# Shaping a minibinder for a bacterial MIP18 family-like protein

The target is a bacterial protein containing a MIP18 family-like domain, and the sequence used here may represent just one domain of it.

Target sequence: MTDKNIDETKTIPSEEEIKNVLMAVEDPEIHINIIDLGLIYKIERDEINHQVSVDMTLTTPACPYGPQLLGQTHAILARLPNVKDVKINTVWSPKWDPRVHASESAQMMLGLI

The binder is a helical miniprotein of 84 residues.

Starting design: SRLLRELQELIIDMEIEGFLEEFVEIYFEFGGGSNIDSFIRLVEDYLESYFAQYINSPELREYLDRQIEKMKEVFREKVEERRQ

Predicted structure:
């Protein structure tokens, strides 16, 4: 009876929970997760439609791993509980800049600090 | 010119086919069993973004749109065929 006051069909994971699962998706050349790299620009949650939508960029427009990263991101979000739909928007503005977008730990791993 | 457009259309065809094959493999490696329609929207969005730099005429835009629609149908067919 522990779920009587929580309707799982109405509640999708929080933004923090979404970020945590996305940390499992790593750039295959850099070996840093896409959250620490700062590749996720926006996370939107639509509780009415049970939809998760993300604005995601890539390290370059010619990134040969773009399809793989986008597909992994889609798959991990699609497995989230109570999520019926996933939308991933590939965006190029602002241009990705690791000194601005990457976390402090990622910048250290990249040798920028 | 007409010859330049024909070359651009051929390049679009070749690249879409390559992306289609790649995305089918990705679907089964990571997303098999998920909502195929939402994955196809991911593929469509990526292709539109990728080709945006090549589209400089309404005719080429219309051609791209038709090829993306065909790709979506072929994607479904390949997924169904492989599930057997």
């Amino acid at each position: 009876m522990t779920d009587k006051n929580i309707d799982e069909t109405k509640t999708i994971p929080s933004e923090e929970e979404i970020k945590n699962v996305l940390m499992a998706v790593e750039d295959p050349e850099i070996h840093i997760n896409i959250i620490d790299l700062g590749l996720i620009y926006k996370i939107e949650r639509d509780e009415i439609n049970h939809q998760v939508s993300v604005d995601m960029t890539l390290t370059t427009p010619a990134c040969p791993y773009g399809p793989q990263l986008l597909g992994q991101t889609h798959a991990i979000l699609a497995r989230l509980p109570n999520v019926k739909d996933v939308k991933i928007n590939t965006v190029w503005s602002p241009k990705w800049d690791p000194r601005v977008h990457a976390s402090e730990s990622a910048q250290m791993m990249l040798g920028l600090i | 010119s007409r010859l330049l457009r024909e070359l651009q259309e051929l390049i679009i065809d070749m690249e879409i086919e390559g992306f289609l094959e790649e995305f089918v493999e990705i679907y089964f490696e990571f997303g098999g069993g998920s909502n195929i329609d939402s994955f196809i929207r991911l593929v469509e969005d990526y292709l539109e973004s990728y080709f945006a730099q090549y589209i400089n005429s309404p005719e080429l835009r219309e051609y791209l749109d038709r090829q993306i629609e065909k790709m979506k149908e072929v994607f479904r067919e390949k997924v169904e065929e492989r599930r057997q």

The site on the target combines a helical stretch from Pro67 to Arg79 with a strand from Asp85 to Thr90 and nearby loop residues, including Pro61 and Trp92. At the start, the binder's first helix lies against the target's Pro67, Gln68, Gly71 and Gln72. Its second helix covers Leu70, His74 and Ile88 and makes polar contacts along the strand.

Every structure and binding outcome here is computed by a prediction model, not measured. Each candidate adds mutations to the working design, meaning the best design so far, and is compared with it. Mutations always refer to the binder.

## Candidate 1: Y46F

What change in predicted affinity results from Y46F?

Prediction: Affinity holds steady. The binder's Tyr46, on the second helix, rests against the target's Pro67 and Leu70, and phenylalanine does the same. The ring appears to do the work, with little help from the hydroxyl. The starting design remains the working design.

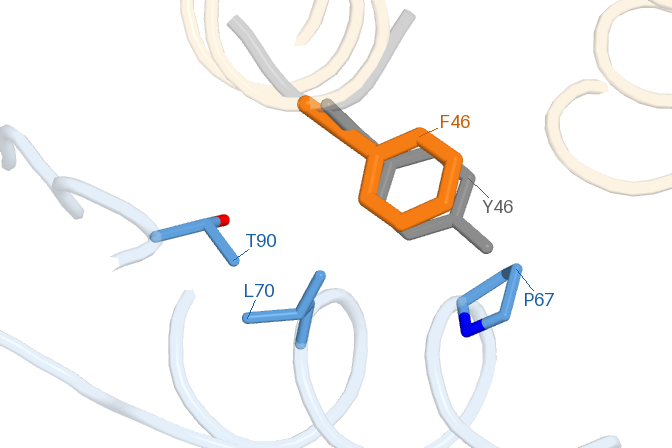
Y46F beside the target's Pro67, Leu70 and Thr90, with the old side chain gray, the new one orange and target residues blue, as in all the close-ups. Dashes in these pictures mark polar contacts in a single prediction; a bond that most other predictions lack is treated as absent in the text.

## Candidate 2: D45N, Y50F, Q53L

Is the variant with D45N, Y50F and Q53L predicted to be a weaker or stronger partner for the target?

Prediction: Much stronger, it appears. All three positions lie on the second helix. The binder's Asn45 keeps the hydrogen bond that aspartate makes to the backbone of the target's Thr90, and it also packs against Asn89. Neither Tyr50 nor Gln53 has a lasting contact with the target, whereas Phe50 grazes Pro61 and Trp92, and Leu53 settles against both.

Covering these nonpolar rings plausibly helps, as may removing a charge beside the strand, but no single mutation can be credited. This becomes the working design.

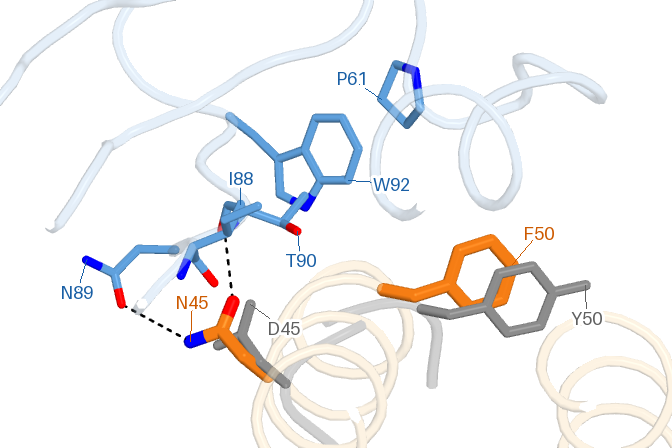
D45N and Y50F with the target's Pro61, Ile88, Asn89, Thr90 and Trp92.

## Candidate 3: E22L, F23M, L53Y

Would adding E22L, F23M and L53Y be expected to give a better binder?

Prediction: No, a far worse binder. On the first helix, Leu22 and Met23 still meet the target's Pro67, as glutamate and phenylalanine do. Tyr53, however, gives up leucine's hold on the target's Pro61 and Trp92, and the binder's Asn45 stops packing against Asn89. Weaker packing along the second helix is a likely cause, though the first-helix mutations may contribute. None is kept.

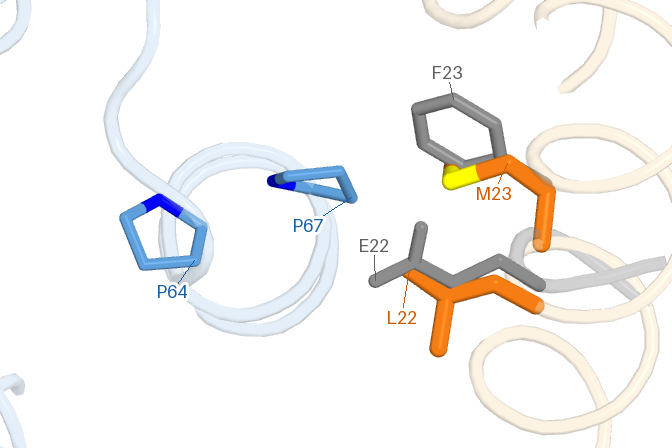
E22L and F23M near the target's Pro64 and Pro67.

## Candidate 4: F30V

True or false: the F30V variant is predicted to outperform the working design in binding the target.

Prediction: True, it would outperform it. In the working design, Phe30 at the end of the first helix lies against the target's Gln68 and Gln72. Valine touches Gln72 and Ala75 instead, and its backbone forms a hydrogen bond with Arg79.

Elsewhere, the binder's Ser38 gains hydrogen bonds to the target's Asp85 and the backbone of Val86. The binder's Phe39 reaches Gly71, while Ile26 loses that contact. A smaller side chain seems to let both helices seat more favorably. F30V is carried forward.

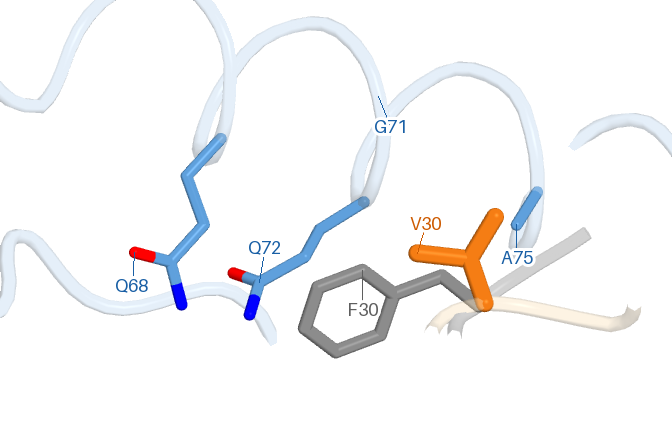
F30V among the target's Gln68, Gly71, Gln72 and Ala75.

## Candidate 5: L42Q

How does predicted affinity respond to L42Q?

Prediction: Affinity falls sharply. The binder's Leu42, midway along the second helix, nestles among the target's Leu70, His74 and Ile88. With glutamine there, the model finds no reliable placement for the binder. A polar amide probably cannot replace its bonds to water in this largely nonpolar patch. Leu42 stays.

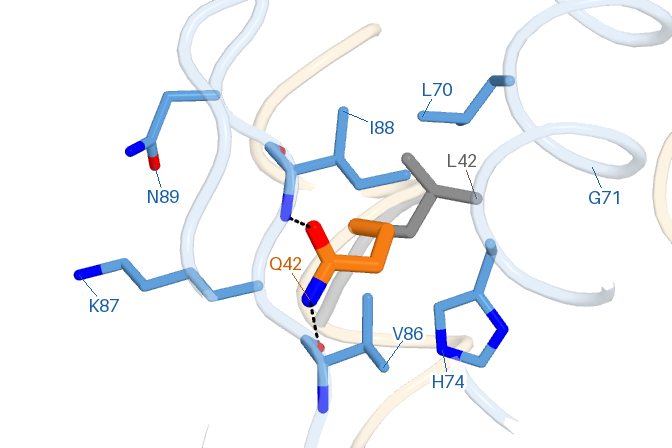
L42Q with target residues including Leu70, His74 and Ile88.

## Candidate 6: F19I, F23N, R41I

Do F19I, F23N and R41I make a weaker or stronger predicted partner for the target?

Prediction: Much weaker, it appears, with no trustworthy model of the complex. In the working design, the binder's Phe19 and Phe23 pack against the target's Pro67, and Arg41 forms a salt bridge with Asp85. Aromatic rings pair well with proline, and this candidate removes both rings along with the positive charge. Any of these losses could be responsible. The working design is unchanged.

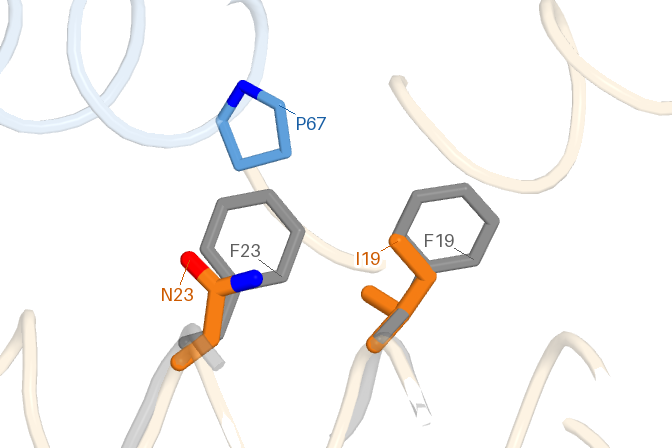
F19I and F23N near the target's Pro67, with the variant laid onto the earlier design's pose.

## Candidate 7: I26V

Would ordering I26V be expected to yield a better binder than the working design?

Prediction: No, an equivalent binder. Ile26, on the first helix, contacts the target's Pro67 and Gln68. Valine keeps both and adds Gly71, while the binder's Tyr46 slips away from Pro67. Either branched, nonpolar side chain seems to suit this spot. The mutation is not adopted here.

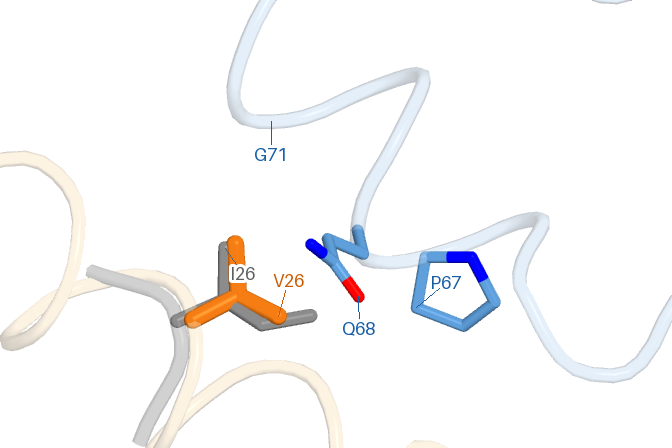
I26V against the target's Pro67, Gln68 and Gly71.

## Candidate 8: I26V, F39W, V43T

True or false: combining I26V, F39W and V43T is predicted to improve on the working design.

Prediction: False, the two would tie. The binder's Val26 exchanges isoleucine's contact with the target's Pro67 for one with Gly71, keeping Gln68. Trp39 covers Gly71 and His74 just as phenylalanine does, and position 43 makes no consistent contact as valine or threonine.

The binder's Phe23 gains the target's Leu70, but Ser38 loses its hydrogen bonds to Asp85 and Val86. These gains and losses may cancel. The working design stays as it is.

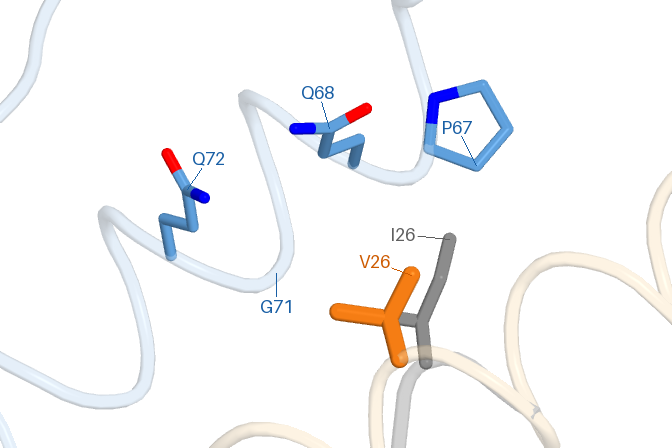
I26V beside the target's Pro67, Gln68, Gly71 and Gln72.

## Candidate 9: G33D

What does G33D do to predicted affinity?

Prediction: Affinity drops steeply, and the binder's position becomes uncertain. Gly33, in the loop between the first two helices, only brushes the target's Met1 and Thr2, so its contacts do not explain the loss. Glycine permits backbone angles that other residues resist, and the loop may need that freedom. Gly33 is retained.

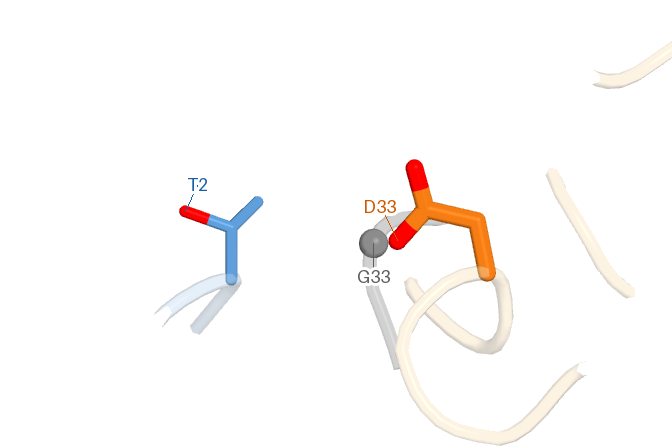
G33D near the target's Thr2, with the variant laid onto the earlier design's pose.

## Candidate 10: G33N, S38H, N45Q

Is the G33N, S38H and N45Q variant modelled as a weaker or stronger partner?

Prediction: Far weaker, it appears, with no convincing bound arrangement. In the working design, the binder's Ser38 donates or accepts hydrogen bonds with the target's His74, Asp85 and Val86 backbone, where histidine may be too bulky. Glutamine lengthens the side chain at 45 and could misplace the amide that meets Asn89 and Thr90. The loop also loses Gly33 again, which might be enough by itself. All three mutations are dropped.

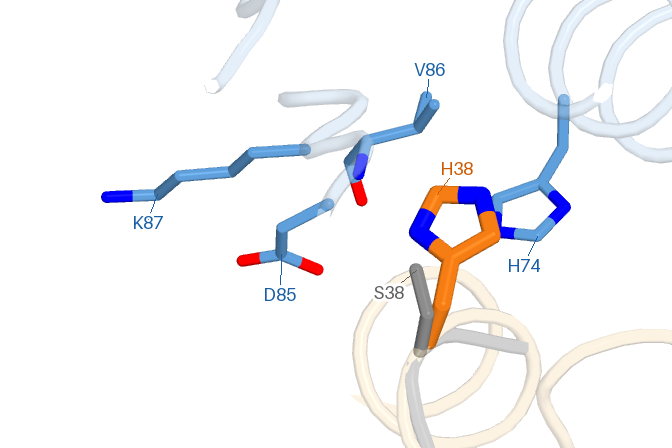
S38H among the target's His74, Asp85, Val86 and Lys87, with the variant laid onto the earlier design's pose.

## Candidate 11: I26V, F39W, F50L, R83L

Would I26V, F39W, F50L and R83L together be expected to give a better binder?

Prediction: Yes, a better binder. Val26 again trades the target's Pro67 for Gly71. Trp39 keeps phenylalanine's packing on Gly71 and His74 and adds a hydrogen bond to His74, which its ring NH makes possible. Leu50 sits against Pro61, where phenylalanine only skims Pro61 and Trp92. Position 83, on the third helix, has no stable target contact before or after. The backbone of the binder's Gly31 gains a hydrogen bond to Arg79, while Ser38 loses its bond to Asp85.

Since I26V and F39W also appear in the tie of candidate 8, the firmer packing of Leu50 is an attractive explanation. However, R83L and the absence of V43T also distinguish the two candidates. All four mutations enter the working design.

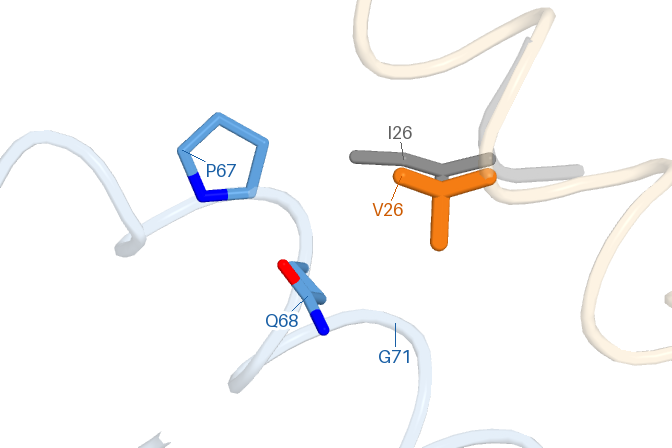
I26V with the target's Pro67, Gln68 and Gly71.

## Candidate 12: N45F, Y46P, L50V

True or false: the N45F, Y46P and L50V variant is predicted to bind better than the working design.

Prediction: False, it would underperform badly, and the model cannot place it with confidence. Phenylalanine lacks the amide with which Asn45 can bond to the target's Thr90 backbone. Proline removes the Tyr46 ring, now lying on Leu70 and Thr90, and tends to break a helix. Valine may be too short to reach Pro61 as Leu50 does. These effects cannot be separated, and the candidate is set aside.

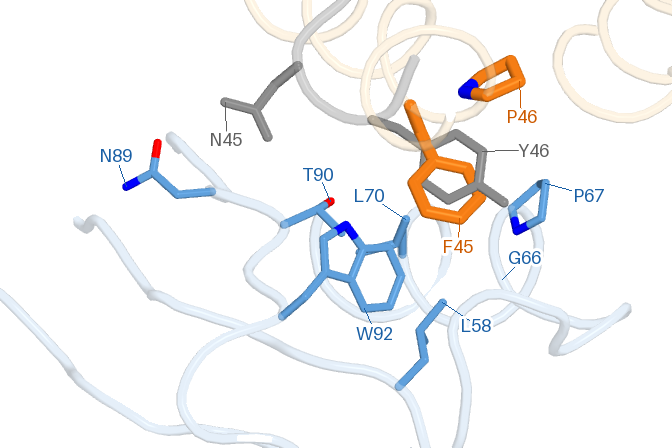
N45F and Y46P near target residues including Leu70, Asn89, Thr90 and Trp92, with the variant laid onto the earlier design's pose.

## Candidate 13: G31Y, W39Y, L50M, L53Y

What change in predicted affinity follows from G31Y, W39Y, L50M and L53Y?

Prediction: Affinity falls a long way, leaving no dependable pose. In the working design, the backbone of the binder's Gly31 bonds to the target's Arg79, and a tyrosine could crowd or reshape that loop. The other mutations replace Trp39 over Gly71 and His74, Leu50 on Pro61, and Leu53 on Pro61 and Trp92. L53Y also features in candidate 3, which makes it a suspect, though it is not tested alone. Nothing is carried forward.

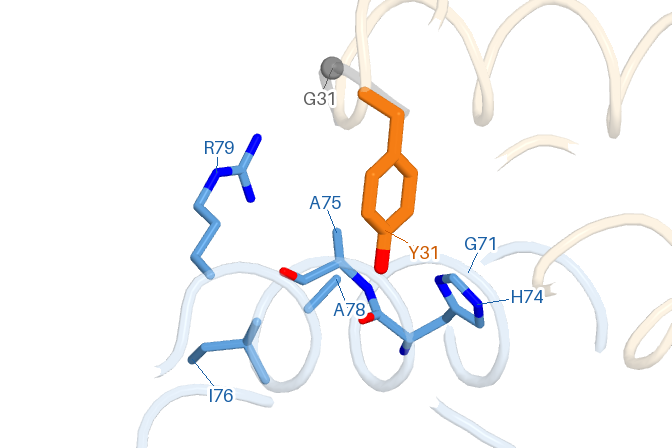
G31Y near target residues including His74, Ala75 and Arg79, with the variant laid onto the earlier design's pose.

## Candidate 14: Y46K

Does Y46K make the binder a weaker or stronger predicted partner?

Prediction: Much weaker, it appears, and no binding mode is well supported. Lysine replaces the broad ring lying on the target's Leu70 and Thr90 with a flexible, charged chain. Given that phenylalanine is tolerated in candidate 1, the likely problem is lost nonpolar packing or a partly buried charge. Tyr46 stays.

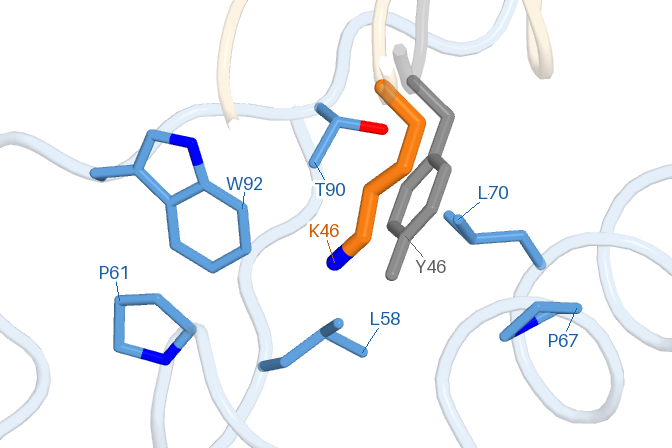
Y46K near target residues including Pro67, Leu70 and Thr90, with the variant laid onto the earlier design's pose.

## Candidate 15: E22Q, V30E, S49L, L50I

Would ordering E22Q, V30E, S49L and L50I be expected to provide a better binder?

Prediction: No, a much worse binder. Gln22 preserves the contact with the target's Pro67. Glu30 keeps valine's contacts with Gln72, Ala75 and Arg79, although the neighboring Gly31 loses its bond to Arg79.

On the second helix, Ser49 forms hydrogen bonds with the target's Trp92 and Thr90 backbone. Leucine packs against Thr90, Val91 and Trp92 but makes none of those bonds. Ile50 has only a glancing contact with Pro61, and the binder's Tyr46 loses Thr90. The new packing may be poor compensation for the lost hydrogen bonds, though no one mutation is isolated. The working design stands.

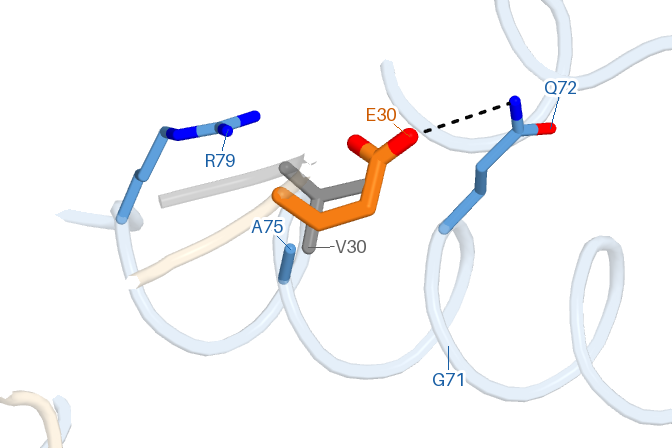
V30E with the target's Gly71, Gln72, Ala75 and Arg79.

## Candidate 16: Y46F

True or false: in the current working design, Y46F is predicted to improve binding.

Prediction: False, the two would tie. Phenylalanine reproduces tyrosine's packing on the target's Leu70 and Thr90. As in candidate 1, the hydroxyl seems dispensable, but removing it brings no advantage. Tyr46 is kept.

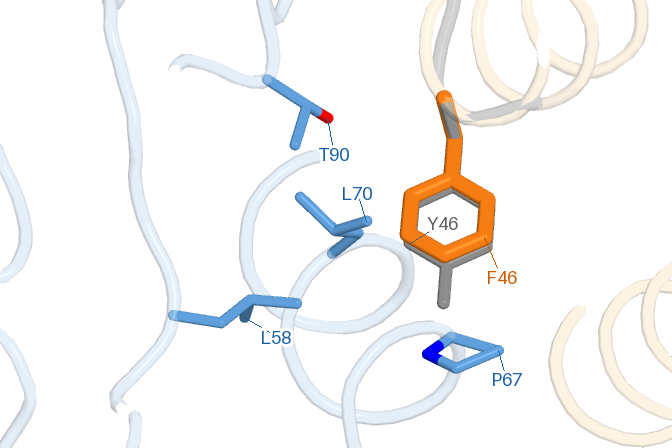
Y46F beside the target's Leu58, Pro67, Leu70 and Thr90.

## Candidate 17: F23Y, L42I, N45R, L50F

How does predicted affinity change with F23Y, L42I, N45R and L50F?

Prediction: Affinity falls greatly, and the complex cannot be modelled reliably. Tyr23 adds a hydroxyl to the ring facing the target's Pro67. Isoleucine branches closer to the backbone than Leu42 and may fit poorly among Leu70, His74 and Ile88. Arginine puts a long, charged chain where Asn45 meets Asn89 and Thr90. Phe50, replacing leucine on Pro61, is present in earlier working designs and so is unlikely to explain the whole loss. None of these mutations is adopted.

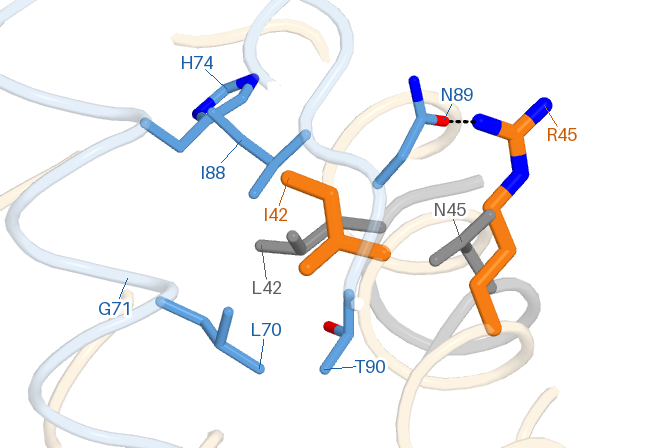
L42I and N45R with target residues including Leu70, His74, Ile88, Asn89 and Thr90.

## The best design and what the target wants

Candidate 11 is the best overall, with a confidently modelled interface and far better predicted binding than the starting design. It differs from the start by I26V, F30V, F39W, D45N, Y50L, Q53L and R83L.

Final design: SRLLRELQELIIDMEIEGFLEEFVEVYFEVGGGSNIDSWIRLVENYLESLFALYINSPELREYLDRQIEKMKEVFREKVEERLQ

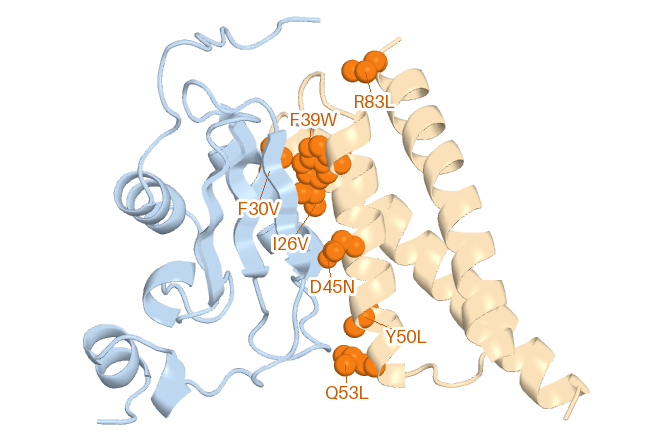
The whole final complex, with the target pale blue, the binder pale orange and the side chains that differ from the start shown as orange spheres.

The predictions favor a nonpolar center on the binder's second helix. Leu42 fits among the target's Leu70, His74 and Ile88, and position 46 wants an aromatic ring, either tyrosine or phenylalanine. Phenylalanine or tryptophan at 39 covers Gly71 and His74, while leucines at 50 and 53 extend the interface to the patch formed by Pro61 and Trp92.

Along the target's strand, the favored design has compact hydrogen-bonding side chains in Ser38, Asn45 and Ser49, with Arg41 opposite Asp85. On the binder's first helix, it keeps Phe19 and Phe23 against Pro67, accepts isoleucine or valine at 26, and prefers valine to phenylalanine at 30. Glycines at 31 and 33 complete the adjoining loop.

The clearest mutations to avoid are glutamine at 42, lysine at 46 and aspartate at 33, each of which alone causes a large predicted loss. Proline in the second helix, tyrosine at 31 or 53, and larger side chains at 38, 45 or 49 also look unfavorable, although that evidence comes only from combined mutations.